# Substitutions in a minibinder against aspartate kinase

The target is aspartate kinase from Candidatus Marinimicrobia, possibly a single domain of the enzyme.

Target sequence: MKERVGGILIEEELMFILLLSGRDEPDWAGAILSKFAAQGLGVNFISETPDANGGANMSVAVKLEDEYSLQAALDEIQELYGNIIIRKIHPTCLITVYGPHFKERQGLAARAFRTLGLHGINILGISTSISSITCVLHQNQLANAQAALREVFELP

Starting 64-residue minibinder: SKEDKALKGLDKAEEVVNDPGASEEEKQMALIKAFDKVYETENEEFEKYLKGLYKKAGIYNYRN

Predicted complex (target, then binder):
Amino acid sequence: MKERVGGILIEEELMFILLLSGRDEPDWAGAILSKFAAQGLGVNFISETPDANGGANMSVAVKLEDEYSLQAALDEIQELYGNIIIRKIHPTCLITVYGPHFKERQGLAARAFRTLGLHGINILGISTSISSITCVLHQNQLANAQAALREVFELP
Amino acid sequence: SKEDKALKGLDKAEEVVNDPGASEEEKQMALIKAFDKVYETENEEFEKYLKGLYKKAGIYNYRN
């Protein structure tokens, strides 16, 4: 049975940036995001996780409106963290499902992600909140992802 | 009350949906906020009105 949701929002033409083997320092995420902010870049998605060697990995999605501003931010980040490995994936998109009941309906996010997986959709990043789930995808899988999510969710 | 909140949400969503200067995202967010309030009421009349606003906005394809 499909779950009722308030909307599915899509943001296309994004650059997904992996910042790998960063330092495990309390302020490194803030320092990184400050470099993006200094260049006027809006961050549409962010995630951070420890790596296997005591450092940290971060991923961010940004609109690519100005390649110069993005590269300037990345150059400063590389200078601050000399051993960091920066990978770019483009074009990517965000797909976000909004509903008031994700907090209260355990397993609803898992159903959505499993359905995407059954349709062969590679999820590059995941974020959840009380009222939403967000996936970062290769943009060429967007149409298939929308169809797959419509199997789980019902729009008004 | 829940009904008062839902009515305010519906009024705001209608205002945004009818605004020729509102972006698709602005309309989507207004509808989502109204959906959250209407959902809590379990009121069929509010849900019918809200569905009308979604159709008026023309954002989602309901054919499949």
């Amino acid at each position: 049975m499909k779950e009722r949701v308030g909307g599915i929002l899509i943001e296309e033409e994004l650059m997904f940036i992996l910042l790998l083997s960063g330092r495990d320092e309390p302020d490194w995420a803030g320092a990184i995001l400050s470099k993006f902010a200094a260049q006027g870049l809006g961050v549409n998605f962010i995630s951070e996780t420890p790596d296997a060697n005591g450092g940290a990995n971060m991923s961010v999605a940004v609109k690519l409106e100005d390649e110069y501003s993005l590269q300037a931010a990345l150059d400063e980040i590389q200078e601050l963290y000399g051993n960091i490995i920066i990978r770019k994936i483009h074009p990517t998109c965000l797909i976000t499902v909004y509903g008031p009941h994700f907090k209260e309906r355990q397993g609803l996010a898992a159903r959505a992600f499993r359905t995407l997986g059954l349709h062969g959709i590679n999820i590059l990043g995941i974020s959840t909140s009380i009222s939403s789930i967000t996936c970062v995808l290769h943009q060429n899988q967007l149409a298939n992802a929308q169809a797959a999510l419509r199997e789980v969710f019902e729009l008004p | 009350s829940k009904e008062d909140k839902a009515l305010k949400g519906l009024d705001k969503a209608e205002e945004v949906v009818n605004d020729p200067g509102a972006s698709e995202e602005e309309k989507q967010m207004a509808l989502i906020k109204a959906f959250d309030k209407v959902y809590e009421t379990e009121n069929e009349e509010f849900e019918k009105y809200l569905k009308g606003l979604y159709k008026k906005a023309g954002i989602y394809n309901y054919r499949n």

The site centers on the target's strand from Gly6 to Glu11, together with Tyr98 and loops bearing Arg4, Pro100 and the terminal Pro156. The binder meets it with its second and third helices and a tail that ends in a short strand. All structures and outcomes here are computational predictions rather than assay results. Each variant is compared with the baseline, the best design up to that point.

## Proline in place of Tyr60

What does proline do in the loop before the binder's strand?

The ranking is essentially unchanged, so the baseline stays. Tyr60 lies against the target's Gly7, Ile8 and Leu155 and hydrogen-bonds to the Ile8 backbone, whereas proline makes no lasting contact. The binder's Tyr62 takes over the Gly7 contact and the hydrogen bond, which may compensate.

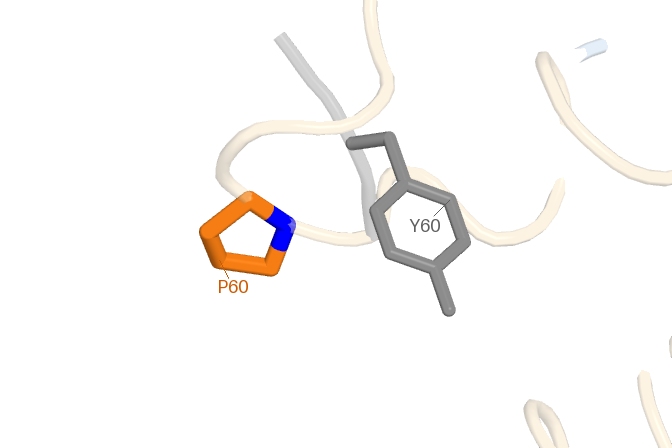
Proline in place of Tyr60, with the old side chain gray and the new one orange; target residues, blue in these close-ups, are too distant to appear here. These views use one predicted model apiece and draw its polar contacts as dashes; the text follows the consensus of the predictions, so the two can differ.

## Arginine in place of Asp36, aspartate in place of Asn43

How does the binder fare with a charge reversed on helix 2 and another added in the next loop?

This variant ranks higher and becomes the baseline. Asp36 merely rests on the target's Pro100, while the longer arginine donates hydrogen bonds to the backbones of Gly99 and Ser131 and to the serine side chain. Position 43 has no steady target contact before or after. Arginine is therefore the likelier contributor, though it is not tested alone.

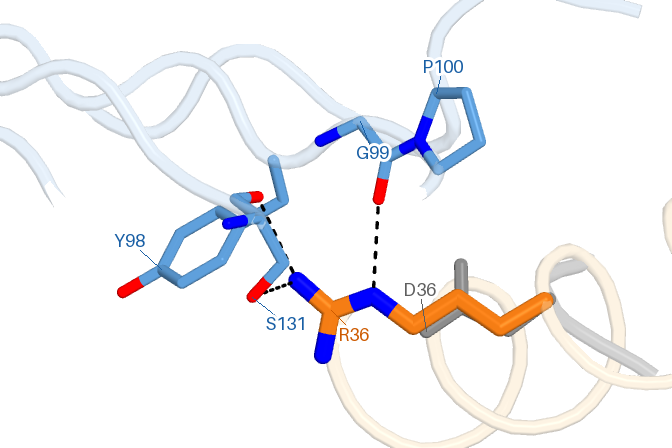
Arginine in place of Asp36, beside target Tyr98, Gly99, Pro100 and Ser131.

## Lysine in place of Gln28, aspartate in place of Glu40

What follows from these substitutions near opposite ends of helix 2?

They are predicted to diminish binding sharply and are dropped. Lys28 touches the target's Leu9 as glutamine does, and Asp40 gains a hydrogen bond to His101, which glutamate only grazes. Elsewhere, binder Phe35 and Lys51 lose the target's Pro156, and Asn61 loses its hydrogen bond to Leu155. Those losses may matter, but cannot be assigned to either substitution.

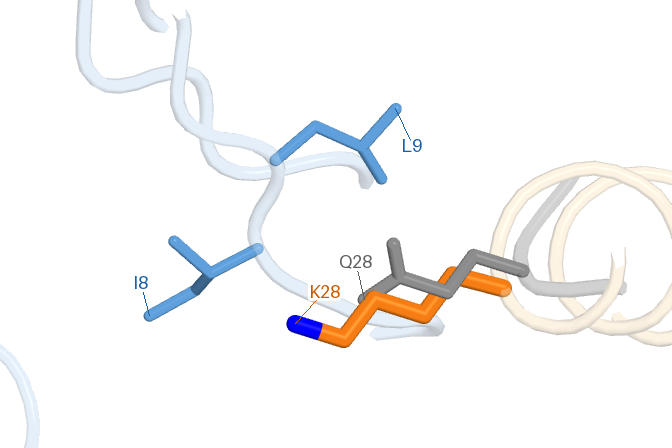
Lysine in place of Gln28, near target Ile8 and Leu9.

## Aspartate in place of Glu47, arginine in place of Tyr54

Can helix 3 take a shorter acid and a new positive charge?

The variant ranks far lower, with no reliable pose, and is discarded. In the baseline, Glu47 forms a salt bridge with the target's Arg4, while Tyr54 covers Gly6 and Pro156 and hydrogen-bonds to the Gly6 backbone. Aspartate may lack the reach, and arginine may fit poorly where the ring sits.

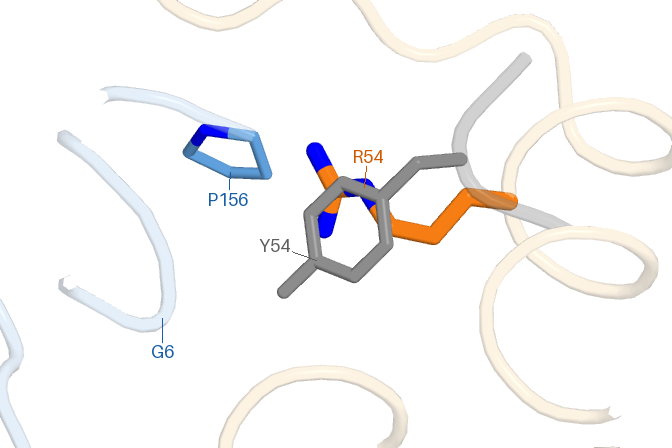
Arginine in place of Tyr54, with target Gly6 and Pro156.

## Arginine in place of Phe35, serine in place of Tyr60

What happens when polar residues replace aromatic ones in helix 2 and the tail?

The pair is predicted to destabilize the complex severely and is not kept. No dependable pose emerges. Phe35 nestles among the target's Arg4, Val5, Gly6, Gly99, Pro100 and Pro156, whereas Tyr60 now only brushes Leu155. Putting a charge in the enclosed phenylalanine site is the more plausible cause.

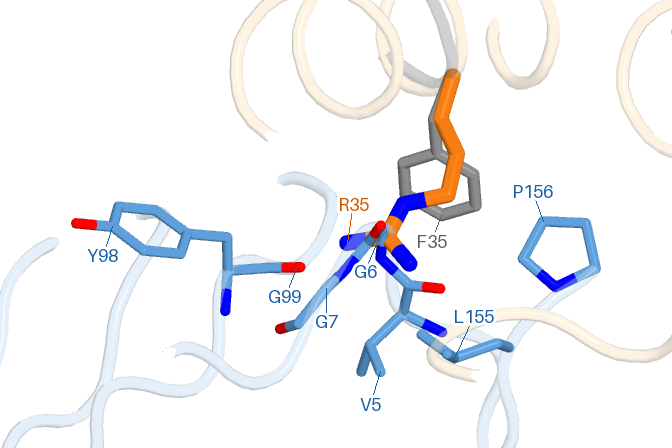
Arginine in place of Phe35, overlaid on the baseline pose near target Val5, Gly6, Tyr98, Gly99 and Pro156.

## Valine in place of Met29, methionine in place of Phe35

Do different hydrophobic residues serve on helix 2?

This variant also ranks much lower, and the baseline holds. Its placement on the target is uncertain. Valine may be too short to replace Met29 against the target's Tyr98, and flexible methionine lacks the flat face that Phe35 presents to Gly6 and Pro100.

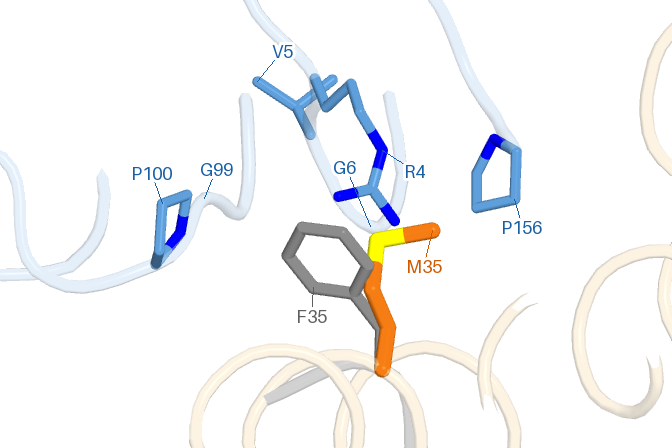
Methionine in place of Phe35, overlaid on the baseline pose among target Arg4, Val5, Gly6, Gly99, Pro100 and Pro156.

## Arginine in place of Glu47

What does a lone charge reversal on helix 3 do?

It is predicted to diminish binding, so glutamate stays. The salt bridge to the target's Arg4 disappears, and Arg47 finds no steady partner. Binder Tyr39 also loses the target's Pro100, and Asn61 its hydrogen bond to Leu155. This single substitution suggests that Arg4 favors an opposite charge here.

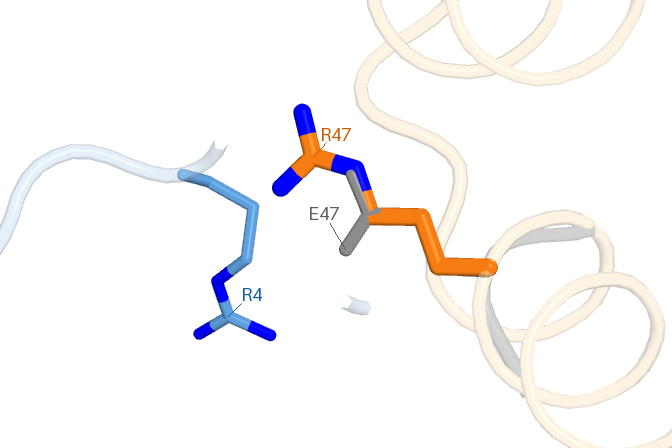
Arginine in place of Glu47, with target Arg4.

## Leucine in place of Glu47, phenylalanine in place of Tyr62

How do less polar side chains fare in helix 3 and the strand?

Together they rank lower and are set aside. Phe62 extends tyrosine's contact with the target's Arg150 to Ile8, Leu149 and Phe153. However, Leu47 only skims Arg4 and Pro156, and binder Asn61 leaves the target's Leu155. The added packing may not repay these losses, notably the salt bridge.

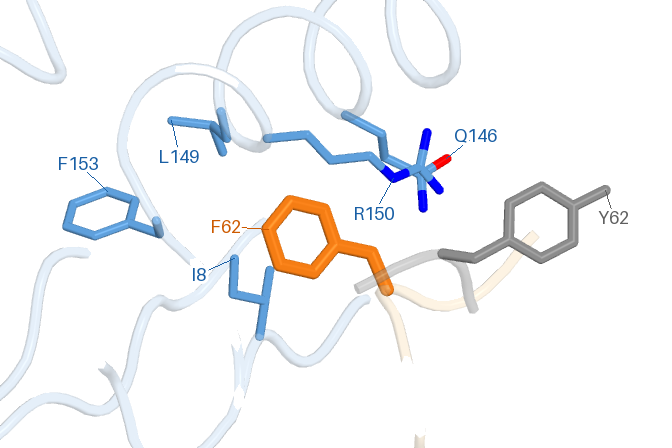
Phenylalanine in place of Tyr62, among target Ile8, Gln146, Leu149, Arg150 and Phe153.

## Alanine in place of Glu25, leucine in place of Tyr62

What comes of smaller side chains in helix 2 and the strand?

The variant is predicted to destabilize the complex, leaving the baseline in place. Alanine removes a negative charge near the target's Glu11. Leu62 keeps the Arg150 contact, adds Ile8 and Gln146, and hydrogen-bonds to Gln146 through its own backbone. Both changes look helpful, so the contacts explain little, although binder Met29 does lose the target's Tyr98.

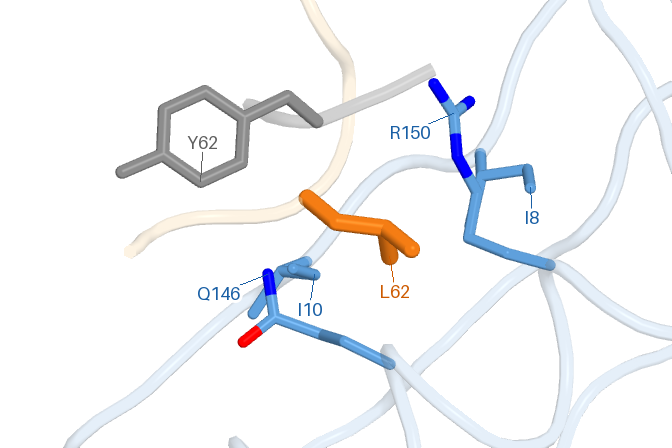
Leucine in place of Tyr62, near target Ile8, Ile10, Gln146 and Arg150.

## Asparagine in place of Glu40, glutamine in place of Glu47

Can neutral amides stand in for acids on helices 2 and 3?

The variant ranks far lower, yields no trustworthy pose and is dropped. Glu40 has little contact with the target's His101 to lose. Glutamine matches the length of Glu47 but cannot form a salt bridge with Arg4, again suggesting that charge matters there.

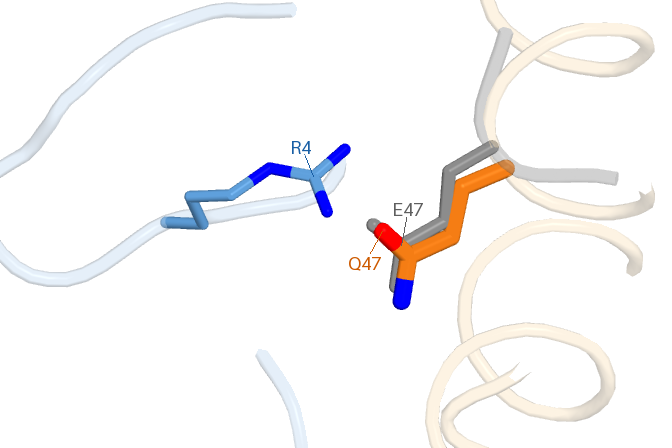
Glutamine in place of Glu47, with target Arg4.

## Glutamate in place of Tyr60

What does an acid do in the binder's tail loop?

It ranks about level with the baseline, which is retained. Tyrosine's faint contact with the target's Leu155 vanishes, and glutamate makes no steady one. As with proline, the side chain here seems to matter little.

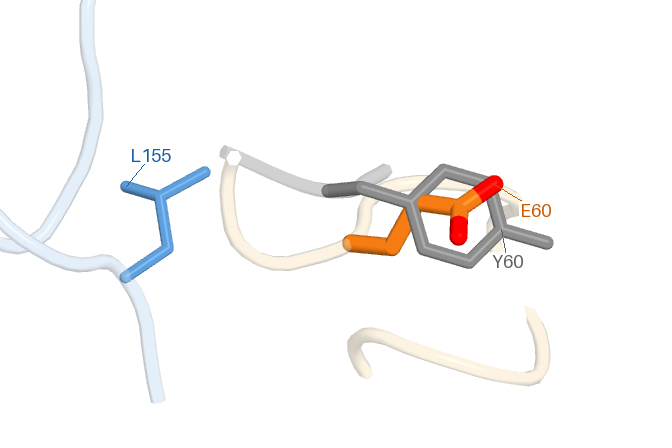
Glutamate in place of Tyr60, with target Leu155.

## Tryptophan in place of Leu50

How does a larger side chain fare in the middle of helix 3?

It is predicted to diminish binding greatly and is not adopted. Leucine touches the target's Pro156; tryptophan reaches Gly6 too, but the binder shifts. Its Arg36 gains a hydrogen bond to the target's His101, and its Tyr39 gains others to Glu3 and Arg105. Meanwhile, binder Met29 loses Tyr98 and Ile32 loses Gly6 and Gly7. The bulky ring probably pries helix 2 from its seat.

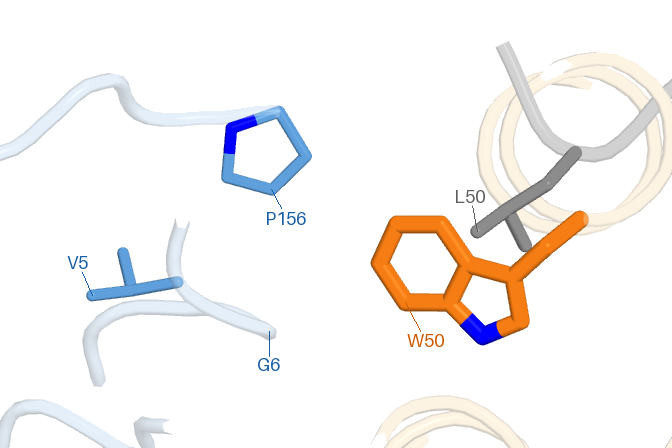
Tryptophan in place of Leu50, beside target Val5, Gly6 and Pro156.

## Methionine in place of Tyr39, threonine in place of Glu40

What happens when these neighbors late in helix 2 change together?

The variant ranks much lower and is discarded, with no pose that can be trusted. Tyr39 lies against the target's Pro100, and aromatic rings stack well on proline. Losing that ring may cost more than losing Glu40's marginal contact with His101, but the effects are not separated.

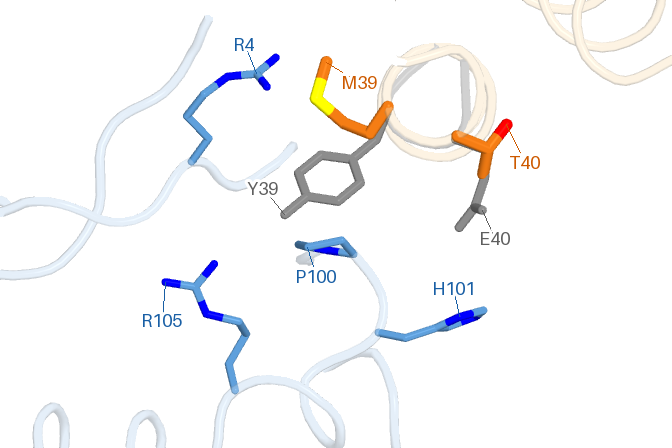
Methionine in place of Tyr39 and threonine in place of Glu40, overlaid on the baseline pose near target Arg4, Pro100, His101 and Arg105.

## Leucine in place of Phe35, glutamate in place of Asn61

How does the binder respond to an aliphatic residue in helix 2 and an acid in the strand?

The pair is predicted to destabilize the complex heavily, so the baseline stands. Again the pose is unresolved. Leucine may underfill the Phe35 site around the target's Gly6 and Pro100. Asn61 touches Glu154 and Leu155 and hydrogen-bonds to the Leu155 backbone; glutamate here could be repelled by Glu154.

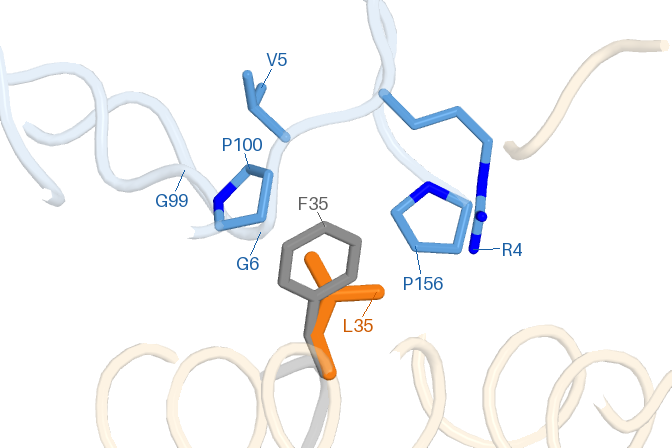
Leucine in place of Phe35, overlaid on the baseline pose among target Arg4, Val5, Gly6, Gly99, Pro100 and Pro156.

## Isoleucine in place of Asn61

What does a branched hydrophobic residue do at the start of the strand?

It is predicted to boost binding and enters the baseline. Isoleucine gives up asparagine's hydrogen bond and its contact with the target's Glu154, settling against Ile8, Ile10 and Leu155. The pose shifts: binder Gln28 and Tyr60 now hydrogen-bond to the target's Ile8 backbone, while Ile32 loses Gly7 and Phe35 loses Pro156. Isoleucine suits both strands and nonpolar patches, so it plausibly anchors the tail.

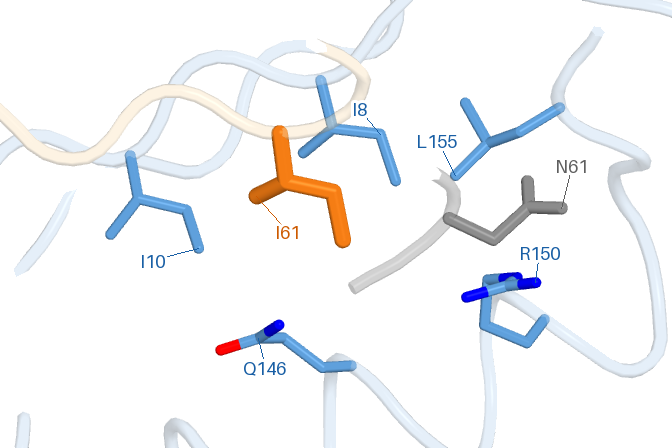
Isoleucine in place of Asn61, near target Ile8, Ile10, Gln146, Arg150 and Leu155.

## Valine in place of Ile32

Does trimming one carbon from a helix 2 side chain matter?

The variant ranks lower, so isoleucine remains. Ile32 spans the target's Gly6 and Tyr98, but valine reaches only Tyr98. Glycine has no side chain to meet the binder halfway, so valine probably leaves a gap.

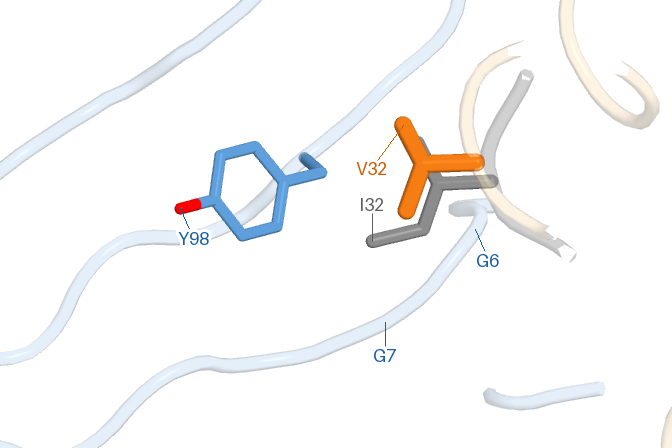
Valine in place of Ile32, with target Gly6, Gly7 and Tyr98.

## Glutamate in place of Lys33, aspartate in place of Glu40

How do these acidic substitutions on helix 2 fare?

They are predicted to stabilize the complex and are both kept. Asp40 hydrogen-bonds to the target's His101, which glutamate hardly reaches, while neither residue at position 33 contacts the target steadily. The new bond is a plausible reason, though neither substitution is tested alone. Asp40 also appears in the low-ranking Lys28 variant, which now casts suspicion on that lysine.

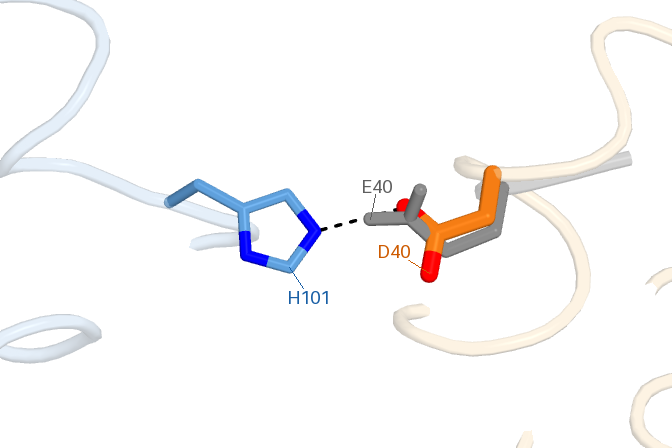
Aspartate in place of Glu40, with target His101.

## What the target wants from a binder

The last variant is the best overall, ranking far higher than the start with a confidently predicted interface. It carries Glu33, Arg36, Asp40, Asp43 and Ile61.

Final sequence: SKEDKALKGLDKAEEVVNDPGASEEEKQMALIEAFRKVYDTEDEEFEKYLKGLYKKAGIYIYRN

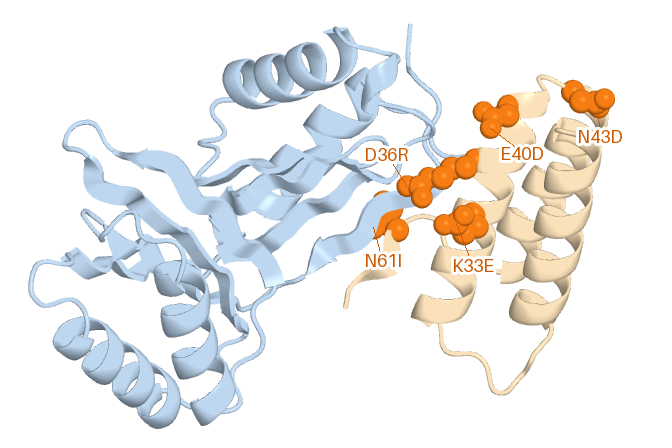
The final complex, with the target pale blue, the binder pale orange and side chains that differ from the start as orange spheres.

The predictions favor close hydrophobic packing from helix 2: Met29 and Ile32 on the target's Tyr98, Phe35 between Gly6 and Pro100, and Tyr39 on Pro100. Helix 3 adds Tyr54 over Gly6 and Pro156. Every variant replacing one of these rings ranks far lower, though each includes a second substitution.

Around that core, the favored polar residues are Glu47 opposite the target's Arg4, Arg36 reaching Gly99 and Ser131, Asp40 beside His101, and Gln28 at the Ile8 backbone.

In the tail, the predictions favor hydrophobic Ile61 against the target's Ile8, Ile10 and Leu155. The backbones of binder Tyr60, Tyr62 and Asn64 pair with the target's strand at Ile8 and Ile10, and Arg63 forms a salt bridge with Glu12 and a hydrogen bond with Gln146. Position 60 tolerates other side chains, at least before Ile61 arrives.

The predictions argue against shortening Ile32, crowding position 50 with tryptophan, giving up the interface's helical aromatic rings or removing the negative charge at position 47.